Scientist: The target is a lipoprotein from a cyanobacterium, possibly just one domain of it. Its sequence is MKISYFLLSLLIIGCADSKTSSCRQLFNFTSTLQETITNLDDNNLQAIADTANTFELTSQAIANYNFEDANLGNNAIQLSQIYQAYADNTRDFVDAYQIKNQEKGILSQQNLTDLFIQQRQLVEQINNYCNQ

The starting design, a 92-residue minibinder, is EEEEKEEIFEELKEQAEELKKAAEKFKKNGDDTTQLDFQVLFFEFISLVPRYMFSDSSDGKSDKKPFKSKIIDDLIDLFREIFKLMKEKAAE

Structure prediction before any mutation:
């Protein structure tokens, strides 16, 4: 009985460590995105453009990380693609605003809205997986 | 035209107010929130800012925007407060 509980404890810890550590690492990567709020100013176009740089770096960090949990790794790749697309469309918005290209500005706004919807769905999926 | 822009702005104002309510609720319920839950709200906020800036049409009348930018400024302050609380909790 003592040996049985000890072996079961070791098995449970090993399985949870792979999934738990992968989920924690993904959360750690995404936490750097909150740093963009520190200097954000809706009256400063450069502050908007700077968020694109942070999202792109976060996207690259996630995409380059070898997640031990394969299911989370697939979700993480999808999340990194959303963050890269955010960076691309935010830069398109900034450019459109500076050159007063309304069509490009509207398109980049529509794409950002679509990315928000995609991110919401993906995050729900990730949270469900990471929480059981 | 002018009427169409006003309708879009009112929709953006409503979206910003609903986002503010959701963020305030998130702040109160912080026990079970993950960084990704916060990111959903933050991403919605970030996607709203470009739409608001184009709706304001700042080609020489940008000094009229204080009423519109106050809601965005309130959201910026709220997200900063939530971020600070989450960092303090992680440091425990």
């Amino acid at each position: 009985m003592k040996i049985s509980y000890f072996l079961l404890s070791l098995l449970i810890i090993g399985c949870a460590d792979s999934k738990t550590s992968s989920c924690r690492q993904l959360f750690n990567f995404t936490s750097t995105l909150q740093e963009t709020i520190t200097n954000l100013d809706d009256n400063n176009l450069q502050a908007i453009a700077d968020t694109a740089n942070t999202f792109e770096l976060t996207s690259q960090a996630i995409a380059n990380y070898n997640f031990e949990d394969a299911n989370l790794g697939n979700n993480a790749i999808q999340l990194s693609q959303i963050y890269q697309a955010y960076a691309d469309n935010t830069r398109d918005f900034v450019d459109a605003y500076q050159i007063k290209n309304q069509e490009k500005g509207i398109l980049s706004q529509q794409n950002l809205t679509d990315l928000f919807i995609q991110q919401r769905q993906l995050v729900e999926q990730i949270n469900n997986y990471c929480n059981q | 035209e002018e009427e169409e822009k006003e309708e879009i702005f009112e929709e953006l104002k409503e979206q910003a107010e609903e986002l503010k309510k959701a963020a305030e609720k998130f702040k109160k319920n912080g026990d079970d929130t993950t960084q990704l839950d916060f990111q959903v709200l933050f991403f919605e906020f970030i996607s709203l800012v470009p739409r608001y800036m184009f709706s304001d049409s700042s080609d020489g009348k940008s000094d009229k925007k204080p009423f519109k930018s106050k809601i965005i400024d309130d959201l910026i302050d709220l997200f900063r407060e939530i971020f600070k609380l989450m960092k303090e909790k992680a440091a425990e």

What is the site like?

Colleague: It is mostly helical. Target F27, L33, I37, F55, Y86, F93, Y97, F116 and V123 offer nonpolar surface, interspersed with polar residues such as Q34, Q119 and N127, and D42 sits in a loop. The binder lays its second helix along this site, supported by its third. Every structure and outcome here is computed, with no affinity measurement behind it.

Scientist: In the first trial, is predicted binding better after S47W+I76V, or not?

Colleague: Not. It's worse, so the starting design remains the current lead. Binder S47, in helix 2, only grazes target L112 and F116, while I76, in helix 3, rests on target I37 and L40. The variant has no reliable pose. Tryptophan may crowd the interface, or valine may reach too little of it.

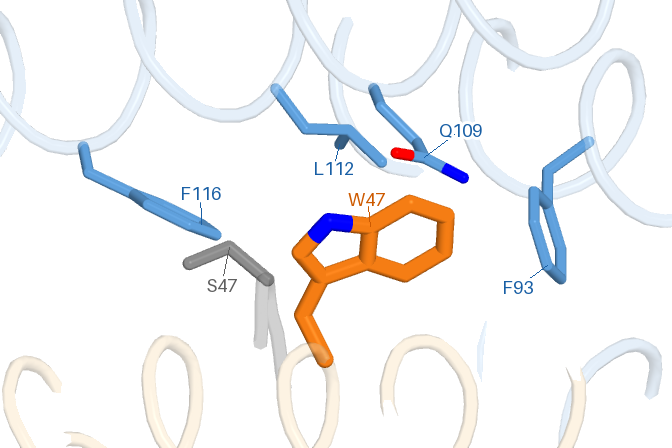
S47W near target F93, Q109, L112 and F116, with the old side chain gray, the new one orange and target residues blue. Dashes in these pictures mark polar contacts in a single prediction; the text goes by what most predictions agree on, which may be fewer bonds.

Scientist: Explain briefly how F43S+S69N changes predicted binding.

Colleague: It erodes it, and the model cannot place the binder confidently. Binder F43, in helix 2, fills a pocket that includes target F55, Y83, Y86 and F116, whereas loop residue S69 just brushes target D42. Serine probably leaves that pocket underfilled, though the mutations aren't separated.

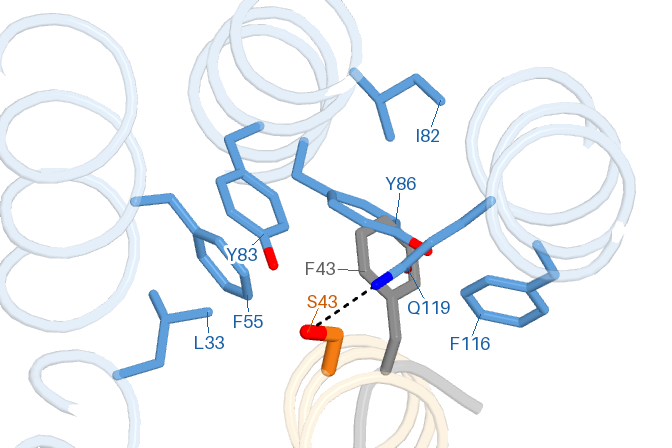
F43S among target F55, Y83, Y86 and F116.

Scientist: Is the binder predicted to bind better with Q39L+M53Y?

Colleague: Yes, better, and this becomes the current lead. Both lie in helix 2. Binder Q39 hydrogen-bonds to the backbone of target T30; leucine trades that for nonpolar contact with target L33. Tyrosine at 53 keeps methionine's contacts with target F93 and Y97 and exchanges I48 for L45. Both suit hydrophobic surroundings, but the pose also shifts, so neither earns the credit alone.

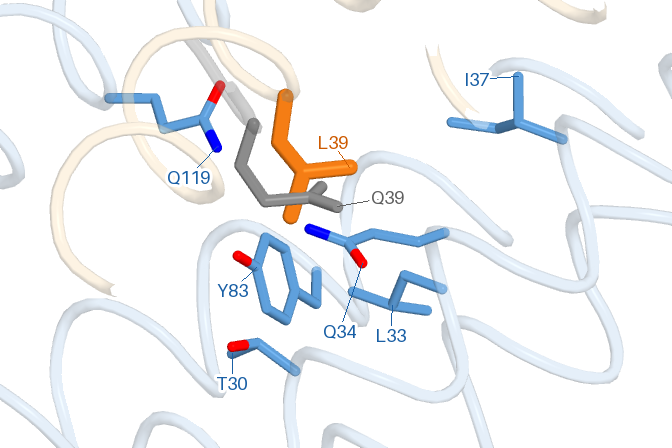
Q39L beside target T30, L33 and Q34.

Scientist: Evaluate F43V+F83W: a better, worse or equivalent binder in the predictions?

Colleague: A worse binder, with no dependable pose. Valine offers much less surface to the pocket around binder F43. Binder F83, in helix 3, lies against target I37 and T38, where tryptophan may be too large. Either could be responsible.

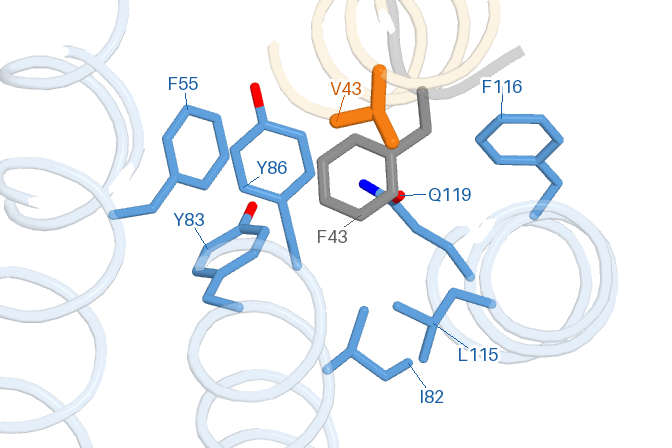
F43V among target F55, Y83, Y86 and Q119.

Scientist: Is modelled binding better after L36Y+F54V+D73L, or not?

Colleague: Not. It's worse, and the placement is uncertain. At one end of helix 2, binder L36 nestles against target F27, T30 and V123; at the other, F54 covers a patch including target F93 and Y97. Binder D73, in helix 3, hardly reaches target N43. Crowding at 36 and lost coverage at 54 are both plausible.

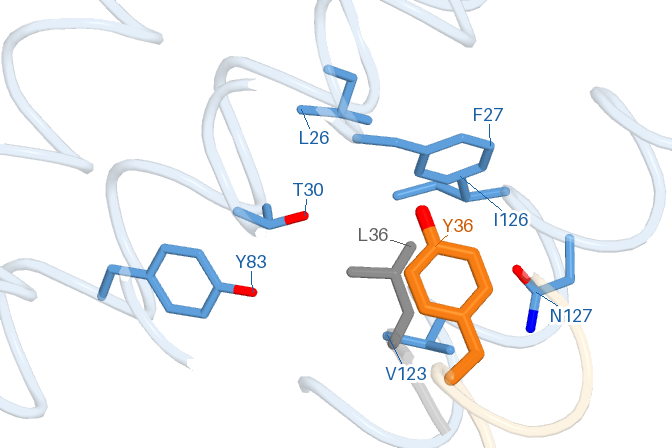
L36Y laid onto the earlier design's pose, near target F27, T30 and V123.

Scientist: What does F79R do to predicted binding?

Colleague: It erodes it severely, leaving no trustworthy pose. Binder F79, in helix 3, has no consistent target contact in the current lead, so contacts don't explain this. Perhaps the ring supports the binder's own packing, which a flexible, charged arginine would disturb.

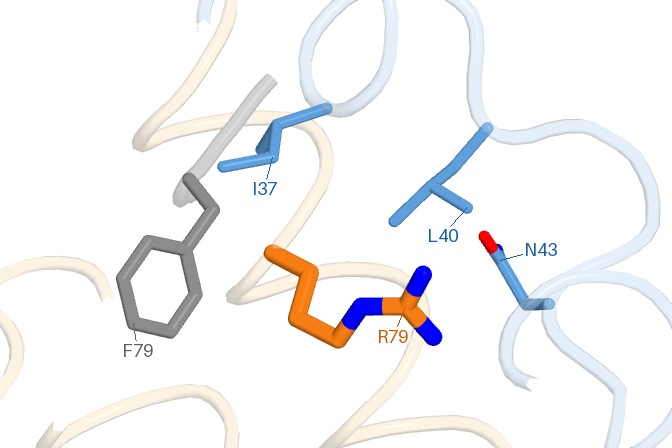
F79R laid onto the earlier design's pose, near target I37, L40 and N43.

Scientist: Should the binder bind better with S47A+F54Y+M86S?

Colleague: No, the prediction is worse, without a settled pose. Binder S47 now lies against target L112 and T113, F54 covers the target F93 patch, and M86, in helix 3, skims target Q34. Tyrosine's hydroxyl may fit that patch poorly, or losing methionine may loosen the binder's fold.

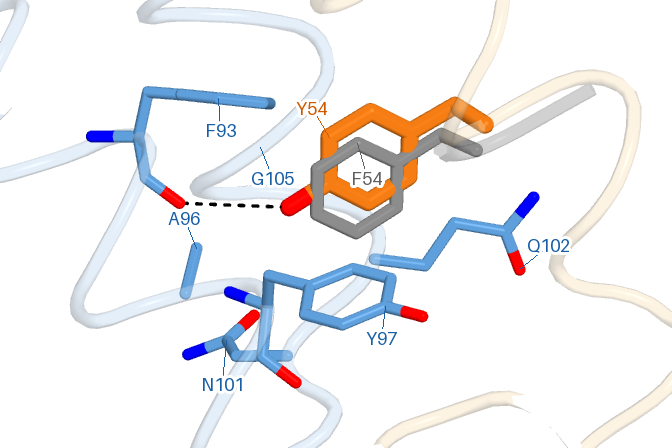
F54Y near target F93, A96, Y97 and Q102.

Scientist: How does Q35P+F43T rate: better, worse or equivalent?

Colleague: A better binder by prediction, and it takes over as the current lead. Binder Q35 makes only glancing contacts; proline settles on target F27, and is generally comfortable at the start of a helix. T43 touches less of the pocket than phenylalanine, but keeps target F55 and hydrogen-bonds to Y86 and Q119. Threonine combines a hydroxyl, which valine lacks, with a methyl, which serine lacks. That could explain the difference, although the accompanying mutations differ and the pose shifts.

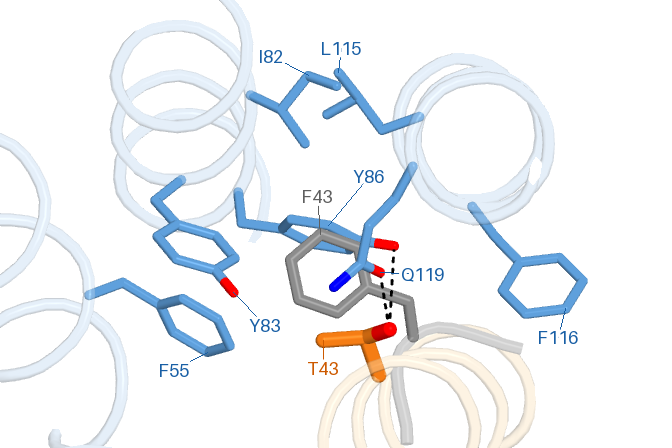
F43T among target F55, Y86 and Q119.

Scientist: Is computed binding better after D37L+L39I, or not?

Colleague: Not. It's far worse. Leucine at 37, early in helix 2, cannot keep aspartate's hydrogen bond to target N127, and binder T34 loses its bond to N127 too. Isoleucine at 39 retains target L33 and Q34 but swaps T30 for Y83. Losing the polar anchor is a likely cause, and a new salt bridge from binder E44 to target R120 evidently doesn't compensate.

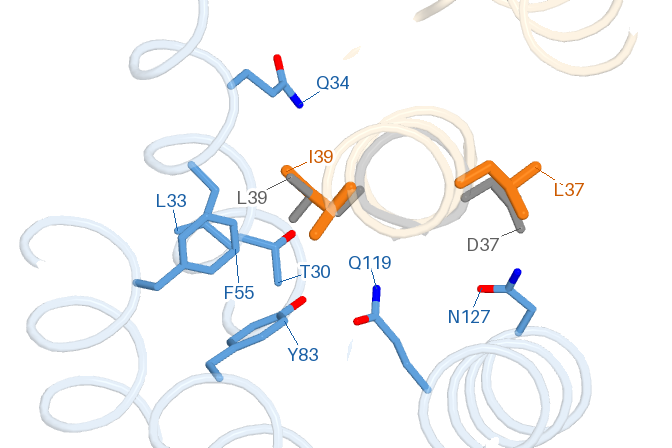
D37L and L39I with target T30, L33, Y83 and N127.

Scientist: How does F42I change modelled binding?

Colleague: It boosts it, so F42I joins the current lead. Binder F42, in helix 2, leans on target I37 alone, while isoleucine also meets Q34 and T38. Nearby, binder I46 gains target I37 and V49 gains F93, though T43 loses its hydrogen bond to Y86. With this mutation isolated, I infer that a compact, branched side chain seats better against this target helix than a ring.

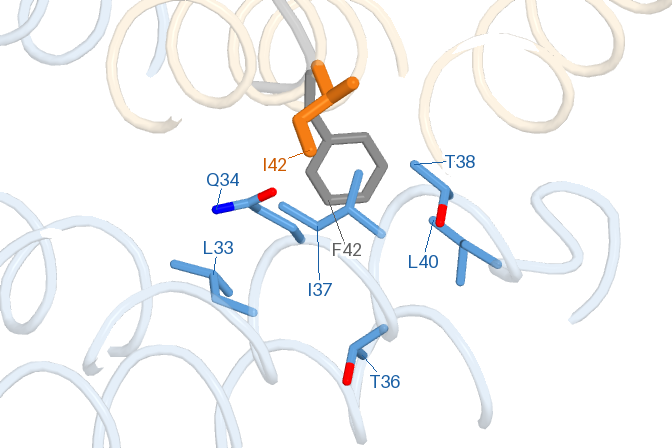
F42I beside target Q34, I37 and T38.

Scientist: Does the model have it binding better with F54W?

Colleague: No, worse. Tryptophan touches the same target residues as binder F54: F93, A96, Y97, Q102 and G105. Binder V49 loses target F93, while small gains appear elsewhere. The contacts explain little, but the larger ring may disturb neighboring packing.

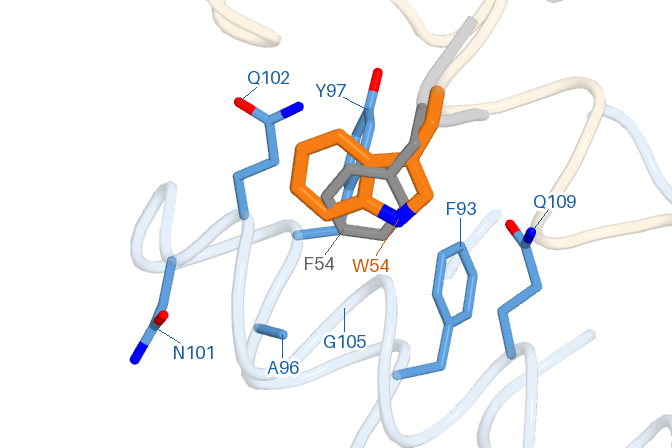
F54W against target F93, A96, Y97 and G105.

Scientist: Evaluate P35V+R80E: better, worse or equivalent?

Colleague: A far worse binder, as predicted by the model. Valine only skims target F27, where binder P35 sits firmly, and binder T34 loses packing on target F27 and N127. In helix 3, R80 donates a hydrogen bond to the backbone of target T38, which glutamate cannot do. Both losses may matter.

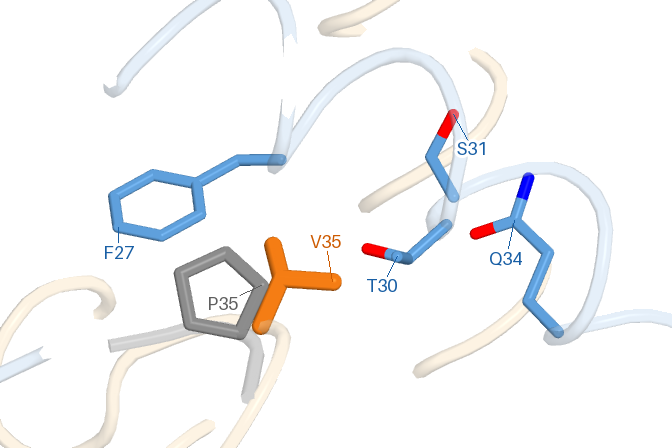
P35V near target F27, T30 and Q34.

Scientist: Is binding expected to be better after R51S+Y53F+F54V, or not?

Colleague: Not. It's much worse. Serine at 51 replaces arginine's packing on target Q109 with a hydrogen bond. Without its hydroxyl, binder residue 53 loses a bond to the backbone of target D42, and it also leaves L45 and F93. Valine at 54 keeps only target F93. Together they seem to loosen this end of helix 2.

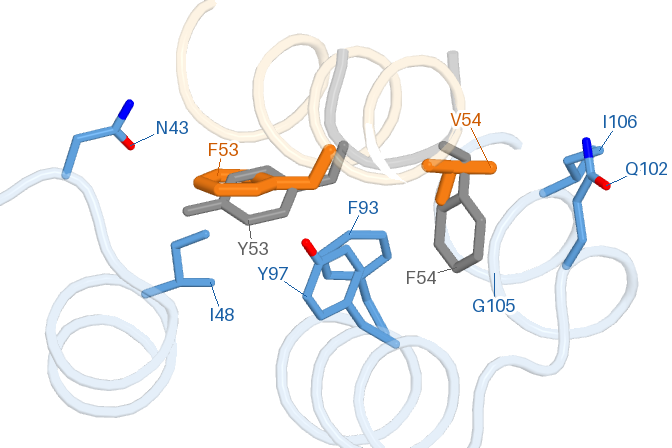
Y53F and F54V with target I48, F93, Y97 and Q102.

Scientist: Explain how L39E+S62T changes computed binding.

Colleague: It erodes it sharply, despite new hydrogen bonds. Glutamate at 39 bonds to target Q34, and loop residue 62, previously without a stable contact, bonds through its backbone to target Y97. But glutamate puts a charge against target L33, probably at a cost in lost hydration. Binder Y52 also lets go of target D42.

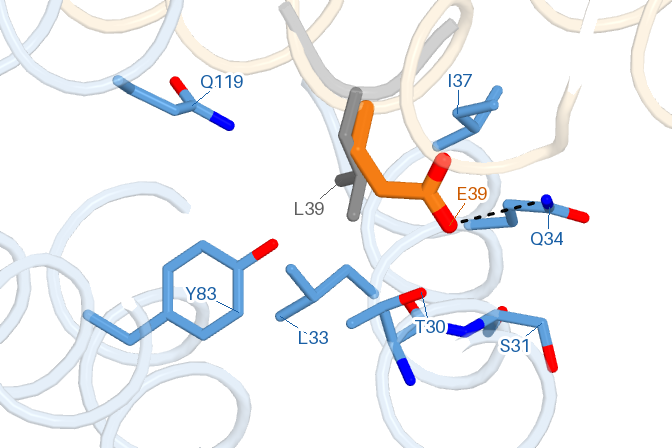
L39E beside target T30, L33 and Q34.

Scientist: Is the binder predicted to bind better with P50A+Y52R?

Colleague: No, far worse. Both are late in helix 2. Alanine keeps binder P50's contacts with target F93 and Q109, and arginine turns Y52's hydrogen bond and packing on target D42 into a salt bridge. Elsewhere, binder Y53 loses target I48, and R80 its bond to target T38. The local contacts don't explain so large a drop; removing proline may alter the helix's shape.

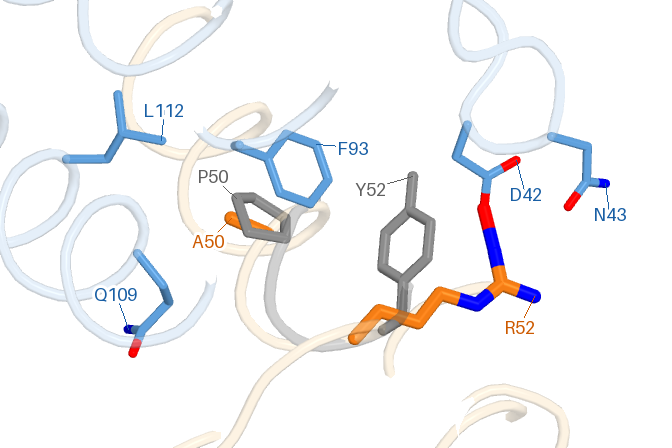
P50A and Y52R with target D42, F93 and Q109.

Scientist: Is F38L+S47T+K68A a better, worse or equivalent binder?

Colleague: Far worse in the prediction, and no pose is convincing. In the current lead, binder F38, in helix 2, rests on target Q34 and T38, S47 on L112, and loop residue K68 on N43. Leucine and alanine remove contact surface while threonine adds a branch, but their effects can't be untangled.

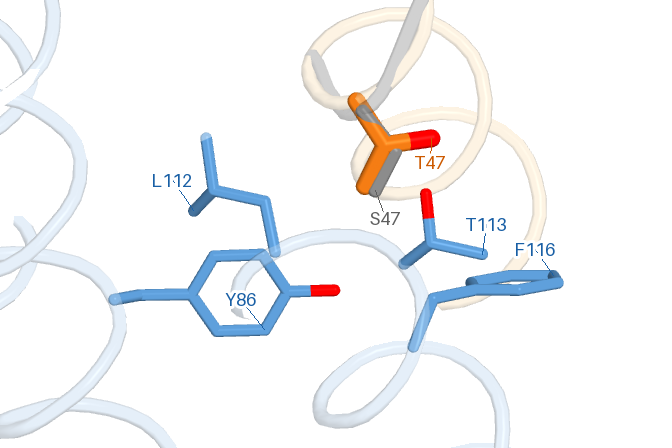
S47T near target L112, T113 and F116.

Scientist: Is modelled binding better after A22E+S47P+F79Y, or not?

Colleague: Better, yes, and all three enter the current lead. Binder position 22, in helix 1, has no lasting target contact either way. P47 adds target T113 to serine's L112 contact, and binder I46 moves from target I37 to L112. Proline may shape the helix in a way tryptophan, alanine and threonine don't. Y79 packs against target T38, which phenylalanine only grazes, and unlike arginine it preserves the ring. No single mutation can be credited.

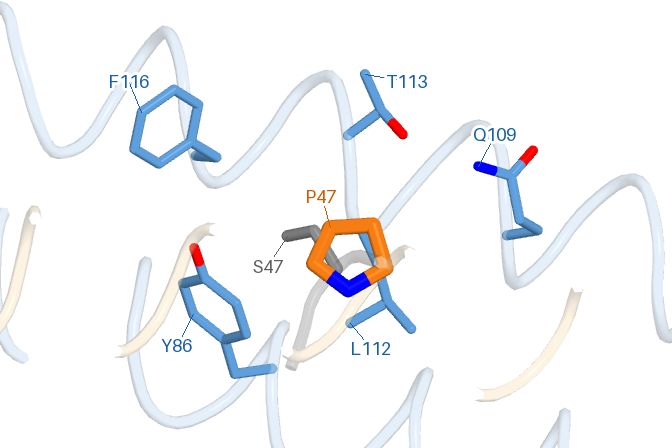
S47P beside target L112, T113 and F116.

Scientist: How does F54L+G60F change predicted binding?

Colleague: It leaves it about as is, so the current lead stands. Leucine at 54 keeps target F93 and G105 and gains I106, but loses A96, Y97 and Q102. Binder G60, in a loop, scarcely meets target K100; phenylalanine there spreads over Y97, K100, N101 and Q102, with a backbone hydrogen bond to K100. It may replace the coverage that leucine gives up.

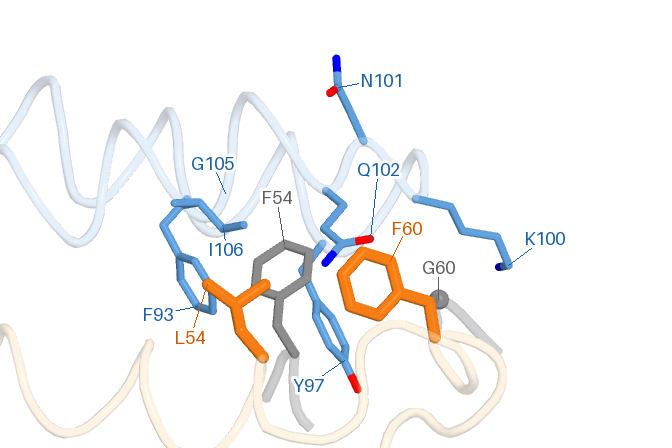
F54L and G60F with target F93, Y97, K100 and Q102.

Scientist: Which design is best overall?

Colleague: The one carrying A22E+Q35P+Q39L+F42I+F43T+S47P+M53Y+F79Y. It has a confidently modelled interface and is predicted to bind far better than the start. Its sequence is EEEEKEEIFEELKEQAEELKKEAEKFKKNGDDTTPLDFLVLITEFIPLVPRYYFSDSSDGKSDKKPFKSKIIDDLIDLYREIFKLMKEKAAE

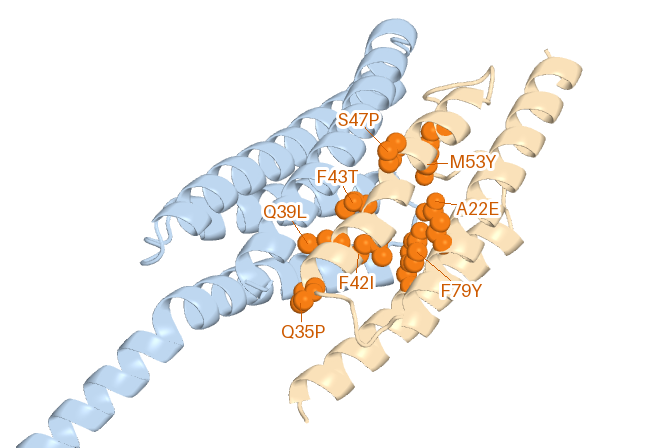
The whole final complex, with the target pale blue, the binder pale orange and side chains that differ from the start as orange spheres.

Scientist: So what does this target want from a binder?

Colleague: The predictions favor a closely fitted helix 2. At its start, binder P35 and L36 cover target F27, while polar T34 and D37 hydrogen-bond to target N127. The middle favors moderate side chains: binder L39 on target L33, V40 on F116 and V123, I42 on I37, T43 bonding to Q119, and P47 on L112. At the far end, binder P50, Y53 and F54 gather around target F93, and the tyrosines at 52 and 53 hydrogen-bond to target D42. From helix 3, binder Y79 and R80 hold target T38.

The predictions argue most directly against a ring at binder position 42, tryptophan at 54 and arginine at 79. Evidence from combined mutations also discourages a charge at 39, serine or valine at 43, shrinking 54 without replacing its coverage, and removing the hydrogen-bonding groups at 37, 52, 53 or 80. A new hydrogen bond or salt bridge is no assurance of better predicted binding when packing is lost along with it.